# Designing a minibinder against a plant 14-3-3 protein

Target, a 14-3-3 protein from land plants: MKGDYHRYLAEFKTGAERKEAAESTLSAYKSAQDIATAELAPTHPIRLGLALNFSVFYYEILNSPDRACNLAKQAFDEAIAELDTLGEESYKDSTLIIFFIAVET

Starting design, a 74-residue minibinder: SSEEEALAEEAEELAEEIEEEAEELAKEIGSPEVALLKVLAKNSKNLAKSGAISPEKAVFLLKVYKKELEKLKQ

The site is largely helical. Nonpolar target residues such as Ile46, Leu50, Val56, Ile97 and Phe100 lie among polar Tyr29 and Asn53 and acidic Glu39, Asp93 and Glu104. The binder meets them mainly with its second and third helices.

All structures and binding outcomes here come from computation, not measurement. Each variant changes the best design so far and is compared with it.

## Lys71 to tyrosine

Tyrosine in place of Lys71, in the binder's third helix, is predicted to be tolerated. The lysine hydrogen-bonds to target Ser90, whereas the ring only grazes target Glu89, so that bond seems dispensable. The starting design stays.

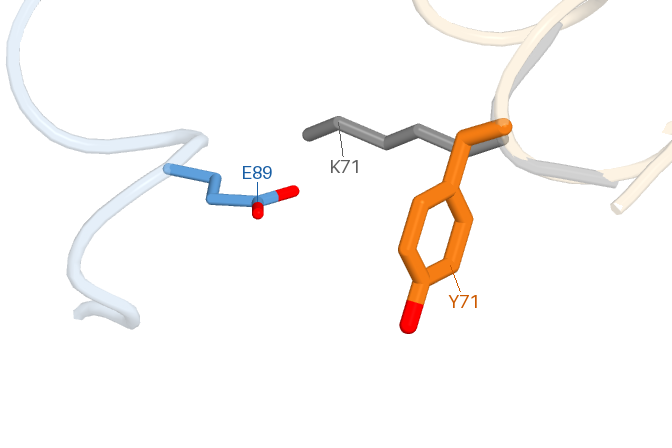
Tyrosine in place of Lys71 near target Glu89, with the old side chain gray, the new orange and target residues blue. Only one of the repeated predictions is pictured each time, with dashes for its possible hydrogen bonds; the text follows the consensus of the predictions, so the two can differ.

## Val39 to asparagine

Asparagine in place of Val39, in the second helix, makes no predicted difference and is not kept. Valine has no steady target contact, and asparagine merely brushes target Ala28 and Ala32. Binder Phe60 loses contact with target Ile97 without evident cost.

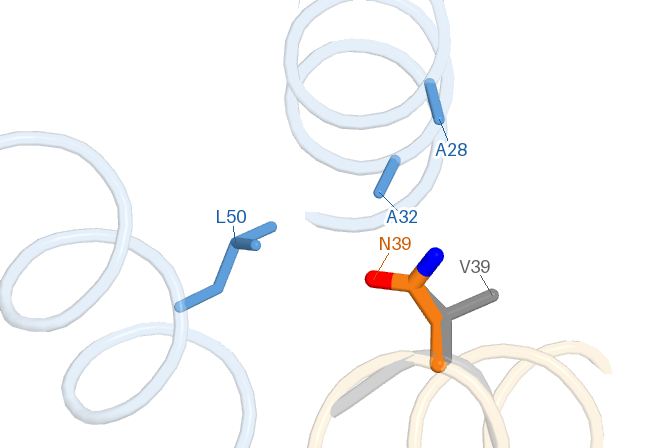
Asparagine in place of Val39, with target Ala28, Ala32 and Leu50.

## Val64 to threonine

With threonine in place of Val64, in the third helix, predicted binding is about level, so valine stays. These similarly shaped side chains both rest against target Asp93. Binder Lys57 loses its salt bridge to target Glu104, suggesting that this pairing alone is not decisive.

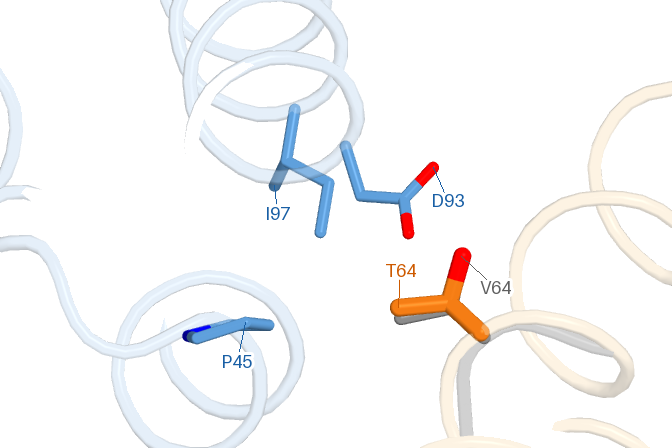
Threonine in place of Val64, with target Pro45, Asp93 and Ile97.

## Changing Val39, Leu61 and Lys67

Threonine in place of Val39, tyrosine in place of Leu61 and alanine in place of Lys67 give a poorer predicted binder, which is dropped. Thr39 hardly reaches the target. In the third helix, Tyr61 retains target Leu52 but trades Ile97 for Phe100. Alanine forfeits the salt bridge to target Asp93, and binder Glu68 now lies near that acid. Uncompensated negative charge may contribute, though no change is isolated.

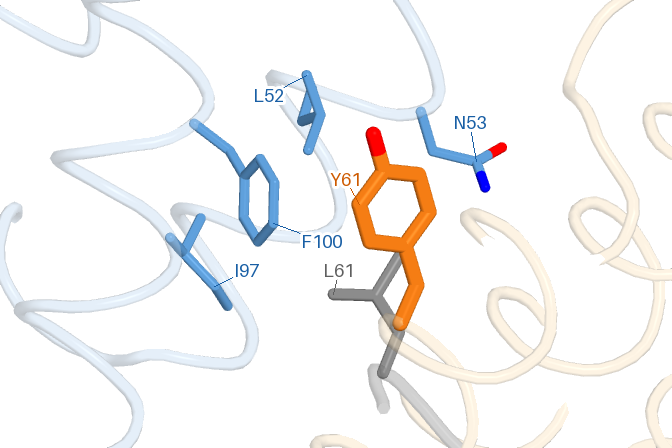
Tyrosine in place of Leu61, with target Leu52, Asn53, Ile97 and Phe100.

## Changing Ser50, Leu61 and Val64

Lysine in place of Ser50, threonine in place of Leu61 and isoleucine in place of Val64 are together predicted to be advantageous. In the second helix, the long lysine lies against target Ile61, which serine scarcely reached. Thr61 leaves target Leu52 and Ile97 for Phe100, while Ile64 adds Ile97 to its Asp93 contact. Binder Phe60 loses target Leu96 and Ile97. The packing may fit better overall, but the credit cannot be divided. All three changes carry forward.

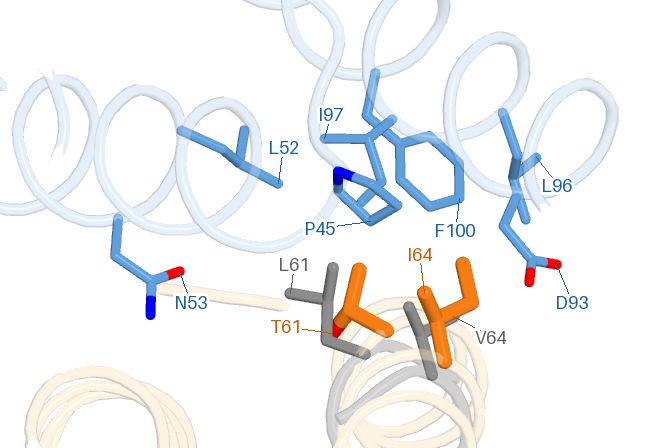
Isoleucine in place of Val64 and threonine in place of Leu61, with target residues including Asp93, Ile97 and Phe100.

## Gly30 to aspartate

Aspartate in place of Gly30 is predicted to be neutral and is not adopted. Neither residue at this loop position makes steady contact with the target.

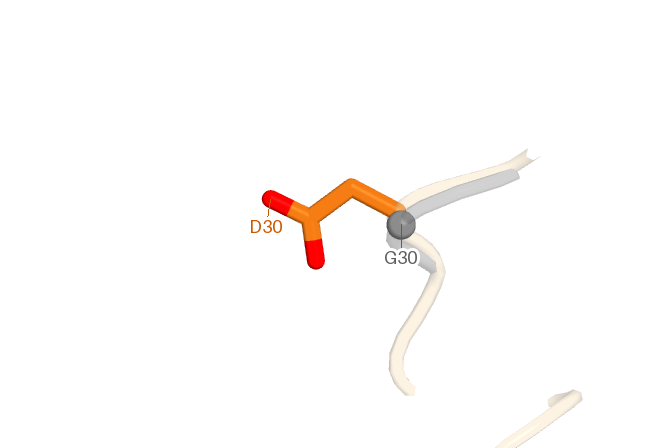
Aspartate in place of Gly30, with no target residue close enough to draw.

## Asn43 to serine

Serine in place of Asn43, in the second helix, yields a better predicted binder. Asparagine simply rests against target Tyr29. Serine keeps that contact and hydrogen-bonds to both Tyr29 and target Asn53, probably because its shorter side chain positions a hydroxyl well between them. This becomes the best design so far.

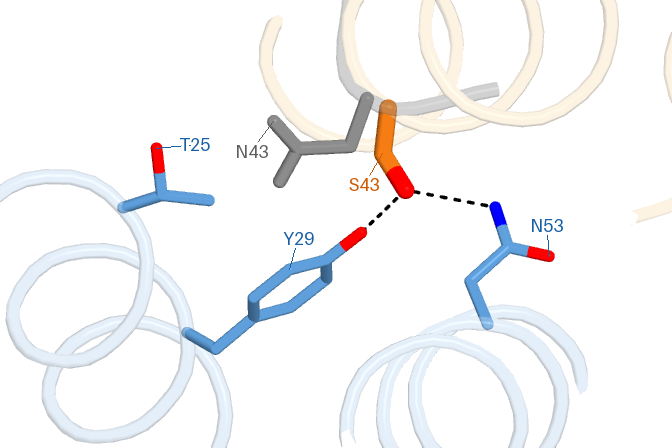
Serine in place of Asn43, with target Thr25, Tyr29 and Asn53.

## Lys71 to serine

Serine in place of Lys71 is predicted to be tolerated but is not kept. By now the lysine only skims target Glu89 and Ser90, so serine's lack of steady contact sacrifices little.

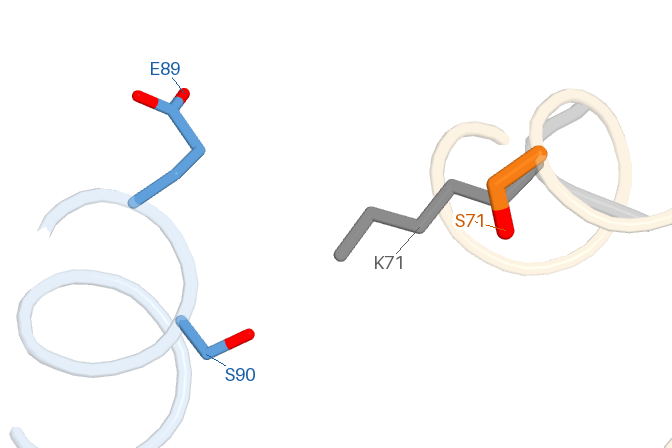
Serine in place of Lys71, with target Glu89 and Ser90.

## Glu33 to glutamine

Predicted binding holds steady with glutamine in place of Glu33, in the second helix. Both lie against target Leu40 and Ile46, suggesting that shape matters more here than charge. Glutamate stays.

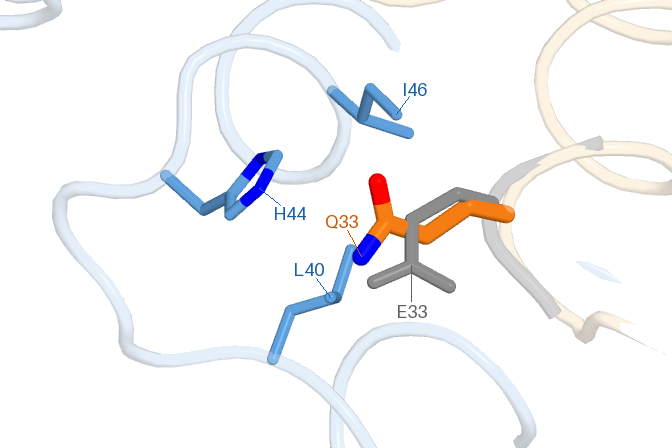
Glutamine in place of Glu33, with target Leu40, His44 and Ile46.

## Changing Pro32, Ser43 and Lys50

Histidine in place of Pro32, with leucines in place of Ser43 and Lys50, is predicted to be severely damaging and is discarded. His32, early in the second helix, adds target Ile35 to its Glu39 contact, and Leu50 retains target Ile61. Leu43 still touches target Tyr29 but cannot hydrogen-bond to it or to Asn53. Covering these polar groups with hydrocarbon is a plausible cause, although the other changes may contribute.

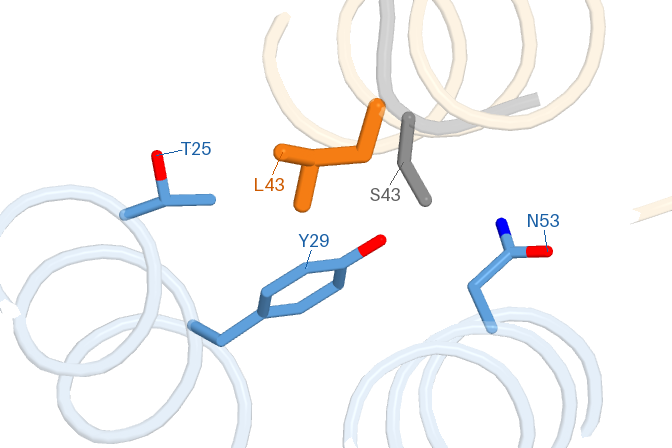
Leucine in place of Ser43, with target Thr25, Tyr29 and Asn53.

## Changing Ile53, Phe60 and Thr61

Leucine in place of Ile53, glutamine in place of Phe60 and serine in place of Thr61 are predicted to be tolerated, and none is kept. In the loop, Leu53 makes glancing contacts where isoleucine had no steady ones. Gln60 preserves the contact with target Phe100, while Ser61 loses it. An aromatic ring at position 60 apparently is not essential.

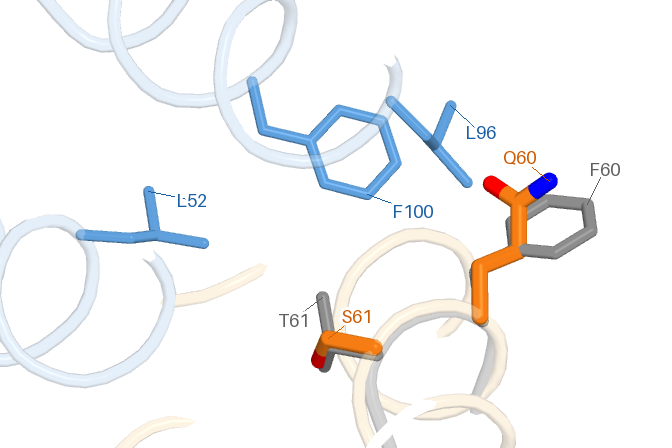
Glutamine in place of Phe60 and serine in place of Thr61, with target Leu52, Leu96 and Phe100.

## Changing Pro32, Leu36 and Lys57

A poorer predicted binder results from asparagine in place of Pro32, methionine in place of Leu36 and asparagine in place of Lys57. Asn32 gains target Ile35 and a hydrogen bond to Glu39. In the same helix, Met36 exchanges target Ala32 for Leu40 and Leu50. Asn57, in the third helix, keeps target Phe100 but loses the Glu104 salt bridge. Losing proline's rigidity or lysine's charge may outweigh the added contacts. The variant is dropped.

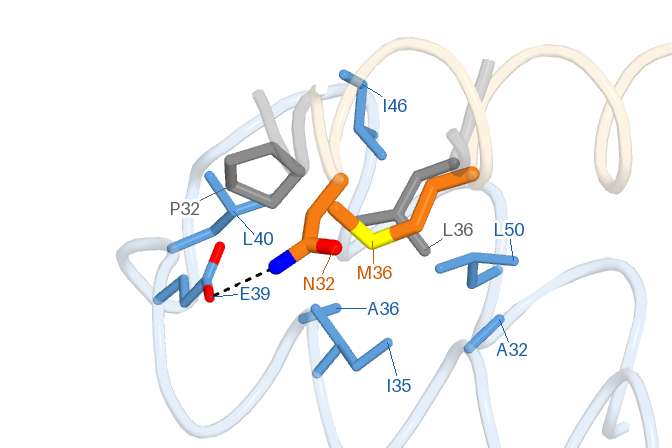
Methionine in place of Leu36 and asparagine in place of Pro32, with target residues including Ile35, Glu39 and Ile46.

## Changing Pro32, Lys57 and Glu68

Lysine in place of Pro32, arginine in place of Lys57 and isoleucine in place of Glu68 are jointly predicted to be damaging and are set aside. Lys32 adds target Ile35, while Arg57 forms no salt bridge to target Glu104 despite its charge. In the third helix, Ile68 keeps target Pro45 and Ile46 and removes a like charge near Asp93, which should help. The contacts leave the decline unclear, though proline and the salt bridge are again both missing.

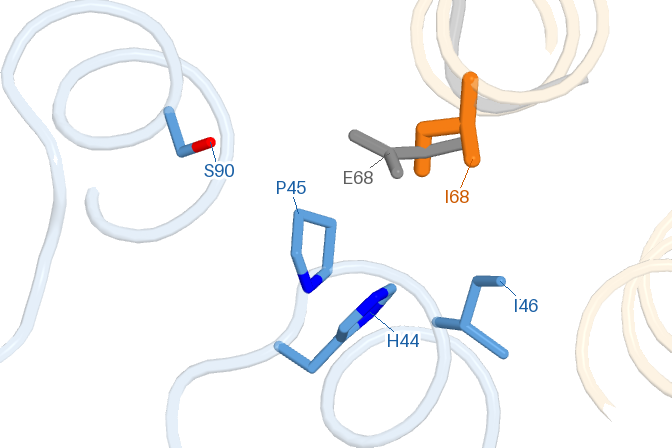
Isoleucine in place of Glu68, with target His44, Pro45, Ile46 and Ser90.

## Leu47 to tyrosine

Tyrosine in place of Leu47, in the second helix, is predicted to be neutral. It retains target Asn53 and Val56, adds Phe57 and hydrogen-bonds to Tyr29. Binder Ser43 meanwhile loses its hold on Tyr29, so gain and loss may cancel. Leucine stays.

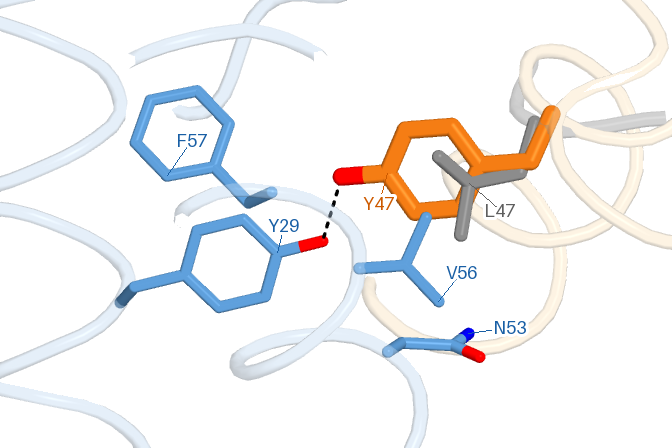
Tyrosine in place of Leu47, with target Tyr29, Asn53, Val56 and Phe57.

## Changing Leu47, Phe60 and Lys71

Valine in place of Leu47, tyrosine in place of Phe60 and arginine in place of Lys71 make a poorer predicted binder, so none is retained. Val47 still meets target Asn53 and Val56, Tyr60 adds target Leu96, and Arg71 has no steady contact. Binder Ser43 loses its bond to target Tyr29, perhaps with too little bulk at position 47 to compensate.

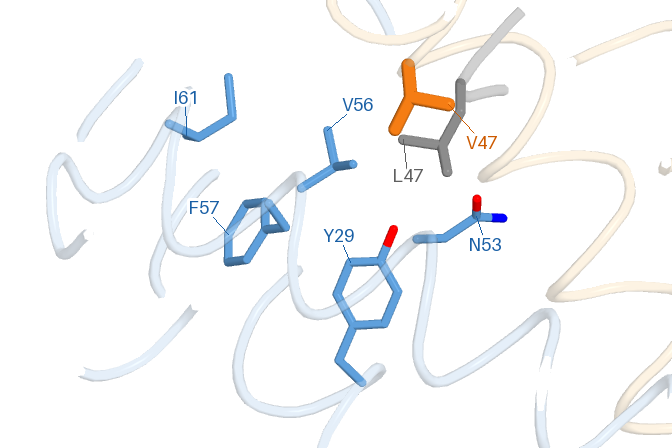
Valine in place of Leu47, with target residues including Tyr29, Asn53 and Val56.

## Changing Leu47, Lys50 and Ala52

Phenylalanine in place of Leu47, glutamate in place of Lys50 and glutamine in place of Ala52 are predicted to be tolerated, but are not adopted. Phe47 adds target Phe57, possibly offsetting the loss of binder Ser43's hold on target Tyr29. Glu50 lets go of target Ile61, and Gln52, in the loop, rests against target Glu60 as alanine did.

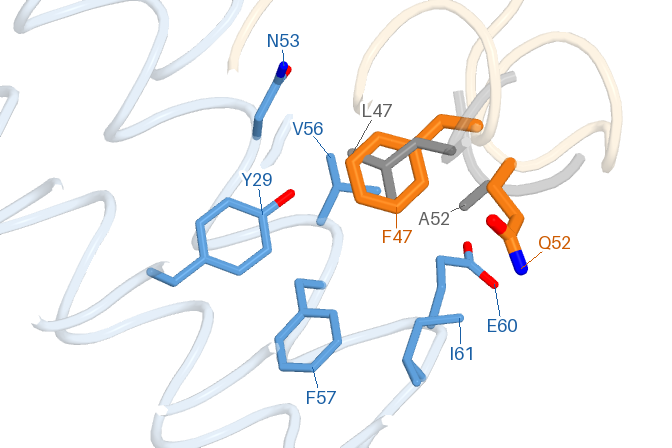
Phenylalanine in place of Leu47 and glutamine in place of Ala52, with target residues including Phe57 and Glu60.

## The final design

The best design overall carries Ser43, Lys50, Thr61 and Ile64. It is a better predicted binder than the start, with a confidently modelled interface.

Final sequence: SSEEEALAEEAEELAEEIEEEAEELAKEIGSPEVALLKVLAKSSKNLAKKGAISPEKAVFTLKIYKKELEKLKQ

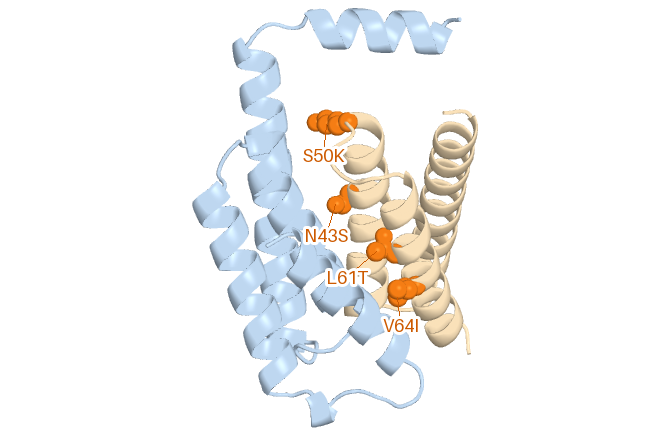
The final complex, target pale blue and binder pale orange, with side chains that differ from the start as orange spheres.

## What this target wants

The predictions favor a nonpolar surface, binder Leu36, Leu37 and Leu40, against target Ile46 and its neighbors. Beside it, they favor small hydrogen-bonding side chains: binder Ser43 reaches target Tyr29 and Asn53, and binder Ser44 also bonds to Asn53. Serine at 43 is the only gain traced to a single change. Position 47 accepts leucine or an aromatic ring against target Val56.

In the third helix, the models favor Ile64 against target Ile97, introduced alongside Thr61 and Lys50, with binder Lys57 and Lys67 facing target Glu104 and Asp93. Binder positions 30, 33 and 71 accept the alternatives tried.

The predictions argue most strongly against the combination containing leucine at 43. They also counsel caution in replacing Pro32, Lys57 or Lys67, or shrinking Leu47, although each was tested only alongside other changes. Added contacts alone do not ensure better predicted binding.